Interviewer: A tyrosine sits in the middle of this site, flanked by arginines, on an Inovirus Gp2 family protein from Gammaproteobacteria. What are the two chains?

Designer: Here they are, the target and then the 63-residue minibinder.

Target sequence: MKLPYELSEKEFESLLLAAEKKYDSRISRYMLRRSLAVISDYLENYNRVFALRADLRFAQSHVPGEPDMPTCFQKDDEKAITRAIESLKSQLREEHKRSGRAGESAPLAYIWARERVTGEHPHYHLILLFDKEVYAYLGNYTESDADNMATRIQKAWCSAIGLDYPEYAYLPHFPKNHSAWFTRDDALTLSADYYDFLLRVAYLSKTYSKDSHDGYRNFGTSQLI

Starting binder sequence: MKNFKFETKEEAKAEYRKYEDKIWKVMHKIDNTDDDDEKWELKDELKDLEEDLEVLEKIAYGR

A model of the two together, with the target as the first chain:
Amino acid sequence: MKLPYELSEKEFESLLLAAEKKYDSRISRYMLRRSLAVISDYLENYNRVFALRADLRFAQSHVPGEPDMPTCFQKDDEKAITRAIESLKSQLREEHKRSGRAGESAPLAYIWARERVTGEHPHYHLILLFDKEVYAYLGNYTESDADNMATRIQKAWCSAIGLDYPEYAYLPHFPKNHSAWFTRDDALTLSADYYDFLLRVAYLSKTYSKDSHDGYRNFGTSQLI
Amino acid sequence: MKNFKFETKEEAKAEYRKYEDKIWKVMHKIDNTDDDDEKWELKDELKDLEEDLEVLEKIAYGR
Repeated sequence: MKLPYELSEKEFESLLLAAEKKYDSRISRYMLRRSLAVISDYLENYNRVFALRADLRFAQSHVPGEPDMPTCFQKDDEKAITRAIESLKSQLREEHKRSGRAGESAPLAYIWARERVTGEHPHYHLILLFDKEVYAYLGNYTESDADNMATRIQKAWCSAIGLDYPEYAYLPHFPKNHSAWFTRDDALTLSADYYDFLLRVAYLSKTYSKDSHDGYRNFGTSQLI
Repeated sequence: MKNFKFETKEEAKAEYRKYEDKIWKVMHKIDNTDDDDEKWELKDELKDLEEDLEVLEKIAYGR
């Protein structure tokens, strides 16, 4: 069954193949389908969407070339990503209360992927979806006292891994094209900007860098609303 | 690893979608289970389902 804002099977297959070519990697069909379902389900509830990409990194654990000289003690266990998401949710609930806006805050929708190729620690790629009527911008994250989405993500990640904010606020990375904005009409027409966003979503479904010898999960999403 | 046999590709695609649903239900259980032994068993089940899904993908979609 097709949800109202889902791609047709032909469009899905085309996206899958385009992503495999662009990223030179096999794309997991089931991960991509779930990611797209999160997005289409969100559009059923919200016409104007702000999507945000963040990459979450762990601190270097040792001085380069000195394996016996630790630089920090961090919580790098499997639950790190879950703790970060829950911390962010908690911050948004409190901001909603302070704002005085009526009703309940919109649920946070997310897609995350864990990748490890060669580094000491894996990286988390995260995509967040927001109701654009409430949150529409990342914000200026170069100022540690700011109260914006970037600093909330920085605080959530530092808290999740047990490192001090703002000392470790550099660990989240926001790539140059971190933000996307789209509407139901963009999804219905498969606009060029929306399609470009879906290609960036497909990046999280790459299979070649998702080796989990440690038994940790490599992919997750929010529940459908 | 299961041995899948289907009369049509449409039957294979239907089974593939059932496995996708099973995977998401298992992931949900993992997220909501506090017991380490049960979580380990669920992760092992998840790995088996993912291996089966790769076989199903070849049959259903030729990948």

The tyrosine is the target's Tyr30. In the starting model, the binder's Glu20, Ile23 and Leu53 lie against it, and the binder's Glu50 hydrogen-bonds to it. Around it the target shows Arg26, Arg29, Arg33 and Arg34, so the site mixes an aromatic patch with a lot of positive charge. The structures are computed models, and every verdict on binding is a prediction drawn from the modelled interface, not a measurement.

Interviewer: Start with helix 2 of the binder, near its end. What does p.Glu57Met do?

Designer: Predicted binding is reduced, so the starting design remains the current lead. Glu57 rests against the target's Arg29 and forms a salt bridge with it. The model finds no reliable placement for Met57. A likely reason is charge: methionine is roughly as long as glutamate but has nothing to pair with an arginine.

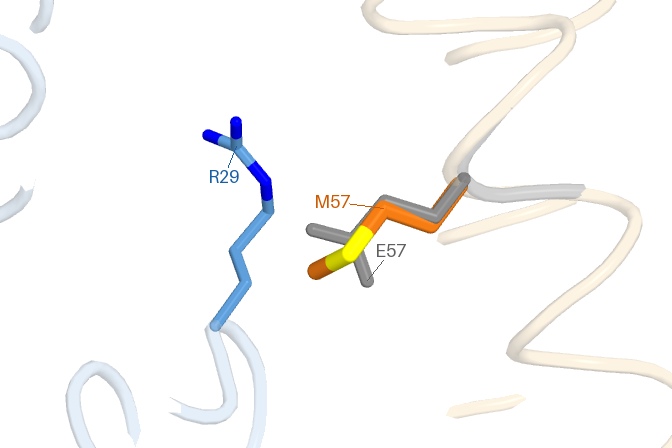
Close-up of p.Glu57Met laid onto the earlier design's pose, with the old side chain in gray, the new one in orange and the target's Arg29 in blue. Dashes in these pictures mark polar contacts in a single prediction; a bond that most other predictions lack is treated as absent in the text.

Interviewer: Next, helix 1, facing the arginines: p.Trp24Tyr, one aromatic for another.

Designer: This variant is predicted to bind far more tightly, and it becomes the current lead. Trp24 touches only the target's Arg34. Tyr24 keeps that contact, also lies against the target's Tyr30, and hydrogen-bonds to Tyr30's backbone. Probably the smaller ring with its hydroxyl suits this spot better, being both aromatic and polar. Nearby, the binder's Glu20 now also touches the target's Arg33, and Glu57 adds a salt bridge to Arg26.

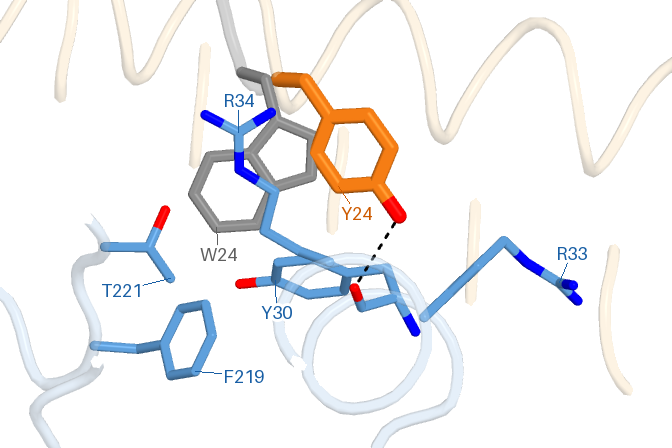
Close-up of p.Trp24Tyr with the target's Tyr30, Arg33, Arg34, Phe219 and Thr221.

Interviewer: Now a pair: p.Glu57Gln on helix 2 together with p.Arg63Trp at the very last residue of the chain.

Designer: The pair underperforms the current lead in silico by a wide margin and is not kept. In the lead, Glu57 bridges the target's Arg26 and Arg29. Arg63 forms a salt bridge with the target's Glu20, and its own backbone hydrogen-bonds to Arg26, even though its positive charge sits near Arg26 and Arg29. Neither new side chain has a dependable modelled position. Both substitutions remove a charge that has an opposite partner, which may be the trouble, but this variant cannot say how much each one costs.

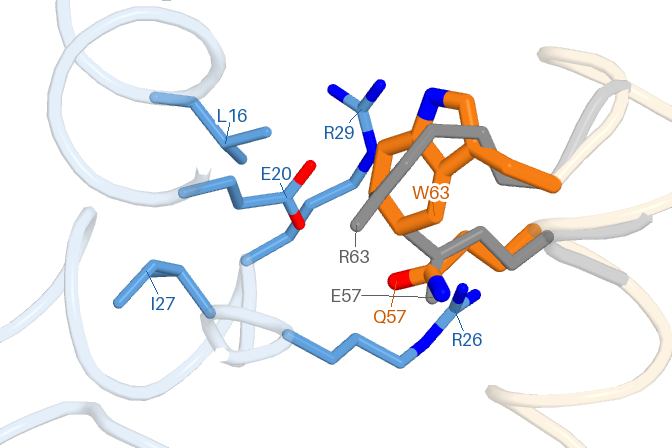
Close-up of p.Arg63Trp and p.Glu57Gln laid onto the earlier design's pose, with the target's Leu16, Glu20, Arg26, Ile27 and Arg29.

Interviewer: Back to helix 1 and the binder's own Glu20, with p.Glu20Val.

Designer: Predicted affinity is much lower, and the current lead stands. Glu20 does two jobs: it lies against the target's Tyr30 and Arg33, and it forms a salt bridge with Arg33. Val20 has no trustworthy placement in the model. Valine is shorter and uncharged, so it presumably cannot replace the bridge to arginine.

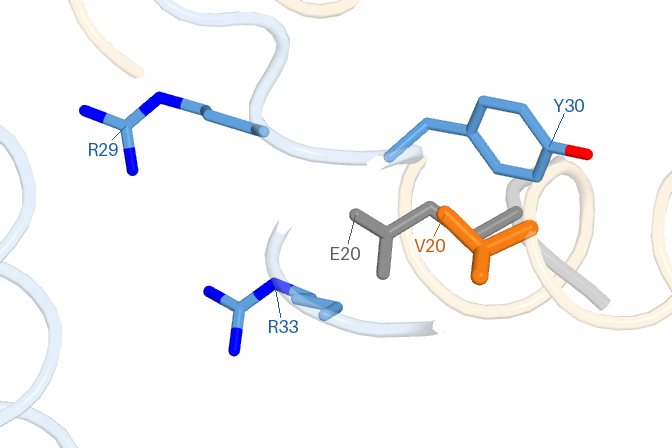
Close-up of p.Glu20Val with the target's Arg29, Tyr30 and Arg33.

Interviewer: The binder's Arg17 sits beside the target's Arg33, two positive charges together. What happens with p.Arg17Glu?

Designer: It comes out behind in the prediction, so Arg17 stays. On paper, a glutamate near an arginine looks attractive, yet Glu17 makes no lasting contact with the target, whereas Arg17 lies against Arg33 despite the matching charge. Other contacts go too: the binder's Glu20 no longer touches Arg33, Glu57 loses its bridge to Arg29, and Arg63 no longer rests against Arg26. Those losses fit the weaker prediction, though why they follow from this substitution is unclear.

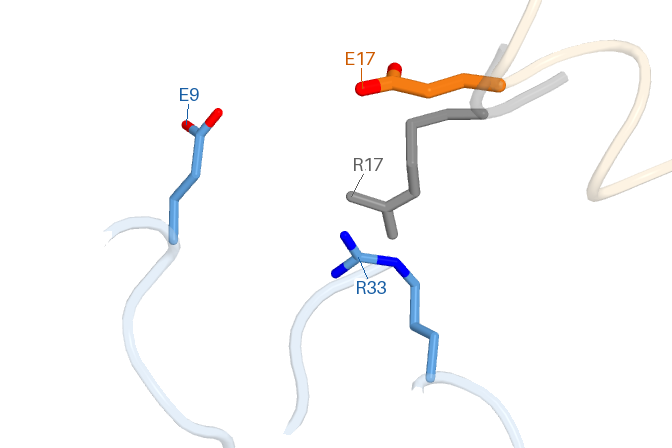
Close-up of p.Arg17Glu with the target's Glu9 and Arg33.

Interviewer: Further along helix 1 is His28, next to the target's Gln223. Consider p.His28Asp.

Designer: This variant outperforms the current lead in silico by a large margin and takes its place. His28 only touches Gln223. Asp28 keeps that contact and adds a salt bridge with the target's Arg34. The gain plausibly comes from putting a negative charge within reach of an arginine.

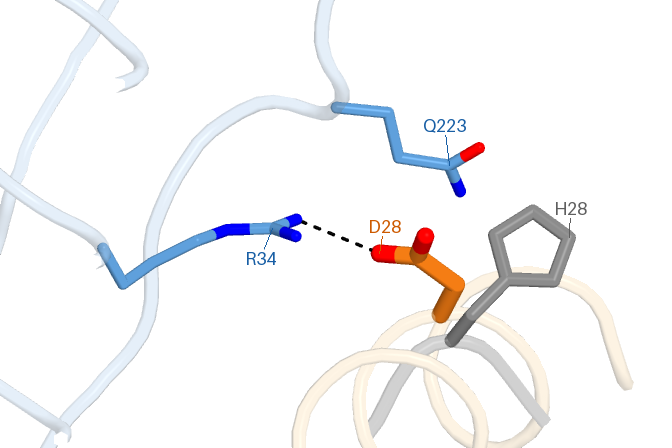
Close-up of p.His28Asp with the target's Arg34 and Gln223.

Interviewer: What about a helix 1 residue that isn't touching the target, as in p.Lys22Leu?

Designer: Predicted binding is reduced, and Lys22 is retained. Neither the lysine nor the leucine makes a steady contact with the target, so the interface offers no explanation. Trading a charged side chain for a greasy one could matter within the binder itself, but the contacts can't confirm that.

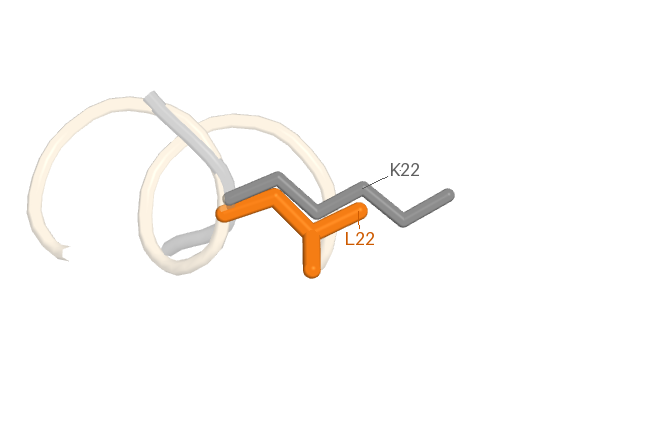
Close-up of p.Lys22Leu, where no target residue is close enough to be drawn.

Interviewer: On helix 2, Lys39 faces another lysine, the target's Lys79. Try p.Lys39Glu.

Designer: This substitution is predicted to bind much more weakly, and it is dropped. The contacts alone would not suggest that. Lys39 sits near Lys79 with the same charge, while Glu39 forms a salt bridge with it. However, Glu39 also comes close to the target's Glu78, another negative charge. That repulsion may offset some of the benefit, but it hardly accounts for so large a drop.

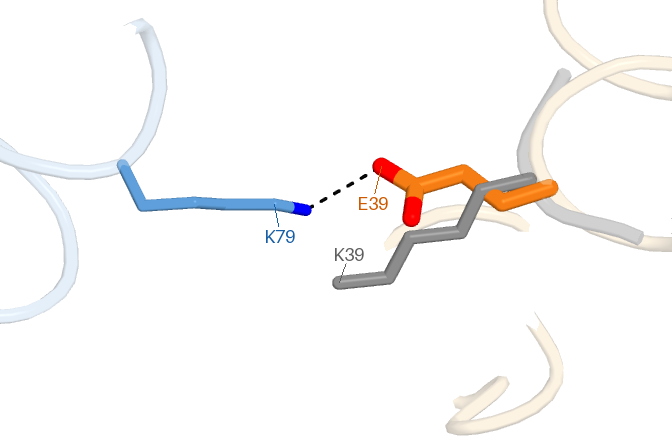
Close-up of p.Lys39Glu with the target's Lys79.

Interviewer: p.Glu51Asp is a gentler change on helix 2: same charge, one carbon shorter.

Designer: Gentle or not, predicted affinity falls sharply, and the current lead keeps Glu51. Neither side chain holds a steady contact with the target, so the cause isn't visible at the interface. Aspartate generally favors helices less than glutamate does, which is a possible reason but not one the model demonstrates.

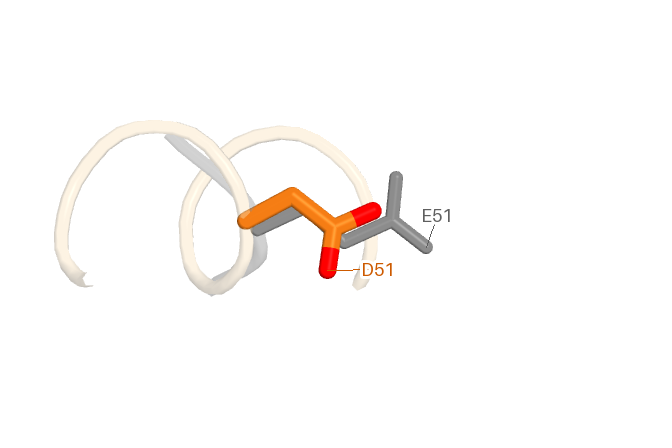
Close-up of p.Glu51Asp, with no target residue near enough to be drawn.

Interviewer: Then to Met27 on helix 1, by the target's Phe219. How does p.Met27Ile compare?

Designer: It falls far behind the current lead in the prediction and goes no further. Met27 lies against Phe219, while Ile27 has no confidently modelled position. Both are hydrophobic, so greasiness alone isn't enough here. Methionine's longer, unbranched side chain may simply reach the phenylalanine better.

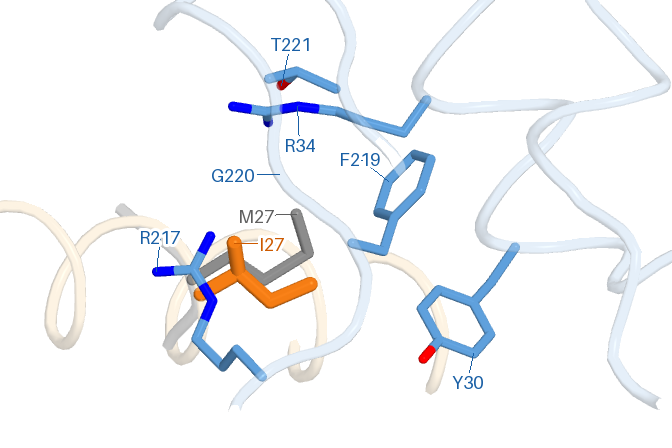
Close-up of p.Met27Ile with the target's Tyr30, Arg34, Arg217, Phe219, Gly220 and Thr221.

Interviewer: The same position appears in another pair, p.Arg17Glu with p.Met27Val.

Designer: Predicted binding is greatly reduced, so neither substitution is carried forward. The contacts of Arg17 with Arg33 and of Met27 with Phe219 both lose their dependable placement. Glu17 has already fared worse alone, and valine is, like isoleucine, branched and shorter than methionine. The pair fits both earlier results without showing how the loss divides.

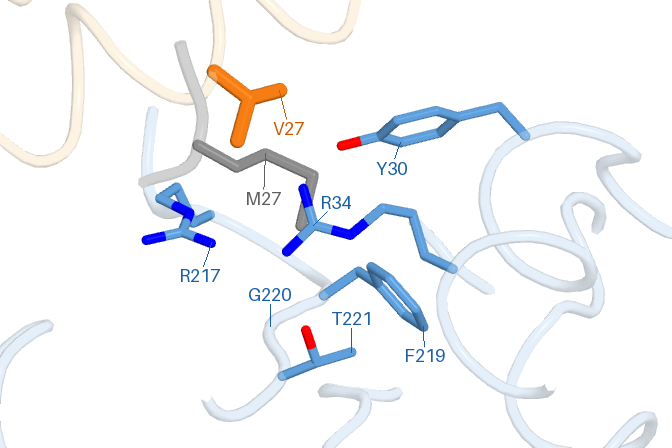
Close-up of p.Met27Val, from the paired variant, with the target's Tyr30, Arg34, Arg217, Phe219, Gly220 and Thr221.

Interviewer: Does the last residue matter by itself? Take p.Arg63Gln.

Designer: Alone, it is predicted to bind far more weakly than the current lead, so Arg63 remains. The arginine's salt bridge with the target's Glu20 disappears, as does its backbone hydrogen bond to Arg26, and Gln63 makes no steady contact. Glutamine is polar but uncharged, so it likely cannot stand in for the bridge. Relief from the nearby arginines evidently doesn't compensate.

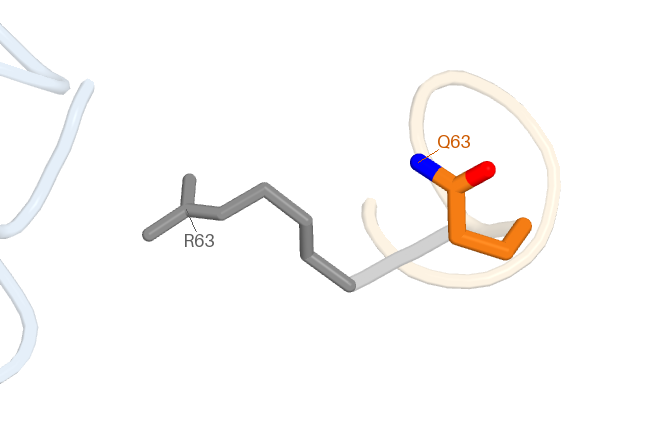
Close-up of p.Arg63Gln, with the old binder laid onto the new pose and no target residue close enough to be drawn.

Interviewer: Near the start of helix 2, p.Glu38Lys reverses a charge.

Designer: Predicted binding is essentially unchanged, and the current lead keeps Glu38. Neither side chain holds a steady contact with the target. Elsewhere, the binder's Glu54 gains a salt bridge with the target's Lys210, but that brings no overall advantage.

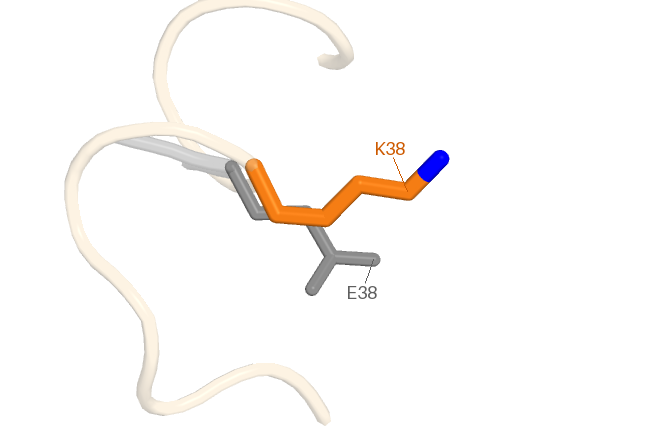
Close-up of p.Glu38Lys, where no target residue is close enough to be drawn.

Interviewer: Another pair: p.Asn32Asp at the end of helix 1 and p.Ile59Phe on helix 2.

Designer: Predicted affinity is higher, and both substitutions enter the current lead. Asn32 hydrogen-bonds to the target's Gln223, and Asp32 does the same. Residue 59 has no steady target contact as isoleucine or as phenylalanine. The binder's Glu57 stops resting against Arg29. The listed contacts therefore don't explain the gain, and nothing separates the two contributions.

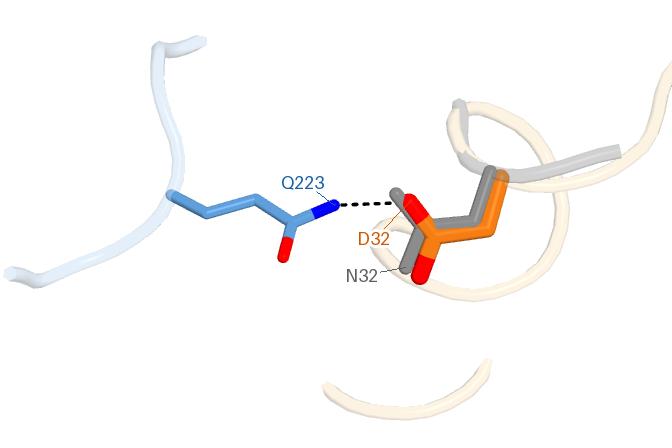
Close-up of p.Asn32Asp, from the paired variant, with the target's Gln223.

Interviewer: And p.Glu20Met with p.Asp31Ser, both on helix 1?

Designer: This variant trails the current lead by a wide margin in silico, and both substitutions are rejected. Glu20 loses its contacts with Tyr30 and its bridge to Arg33; Asp31 loses its salt bridge with the target's Arg217. Neither replacement is placed with confidence. Both remove a negative charge facing an arginine, a plausible common cause. Val20 fails alone too, but the serine's share remains unknown.

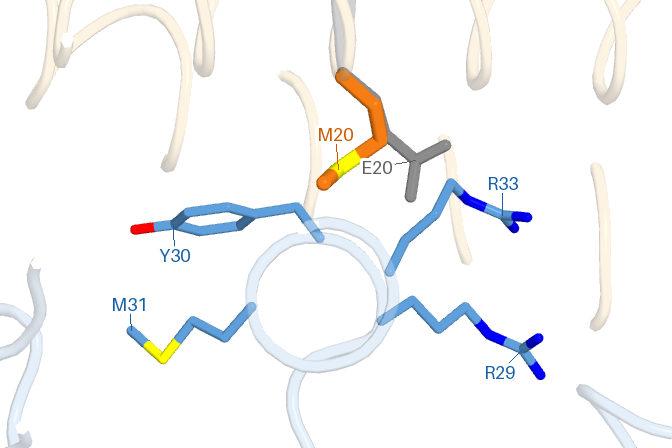
Close-up of p.Glu20Met, from the paired variant, laid onto the earlier design's pose with the target's Arg29, Tyr30, Met31 and Arg33.

Interviewer: Where does that leave the design?

Designer: The overall best carries p.Trp24Tyr, p.His28Asp, p.Asn32Asp and p.Ile59Phe, and its predicted binding is far better than the starting design's.

Final binder sequence: MKNFKFETKEEAKAEYRKYEDKIYKVMDKIDDTDDDDEKWELKDELKDLEEDLEVLEKFAYGR

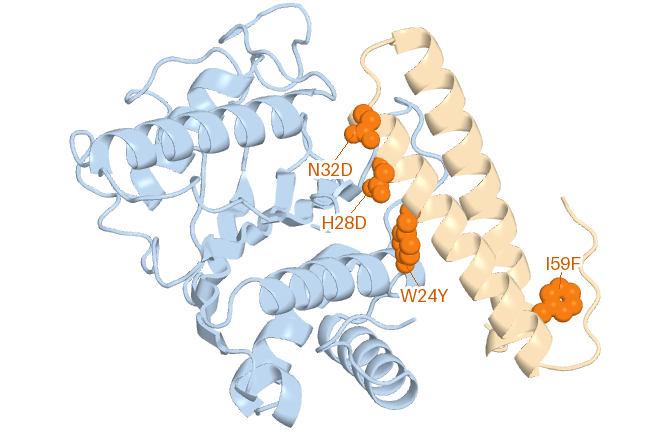
The whole final complex, with the target in pale blue, the binder in pale orange and the side chains that differ from the start as orange spheres.

Interviewer: So what does this target want from a binder?

Designer: The predictions favor acidic side chains facing its arginines: Glu20 toward Arg33, Asp28 toward Arg34 and Glu57 toward Arg26 and Arg29. Asp31 toward Arg217 fits the pattern, though it is tested only in a pair. At position 24 they favor tyrosine, which meets Tyr30 and Arg34, over tryptophan. At 27 they favor methionine against Phe219; isoleucine does badly alone, and valine does badly in a pair. Arg63 should keep its positive charge for the target's Glu20.

What to avoid is swapping those charges for neutral or greasy side chains, or trusting charge matching alone: glutamate at 17 or 39 looks sensible and still scores worse. Positions without target contact need care too, since 22 and 51 are sensitive while 38 tolerates a reversed charge.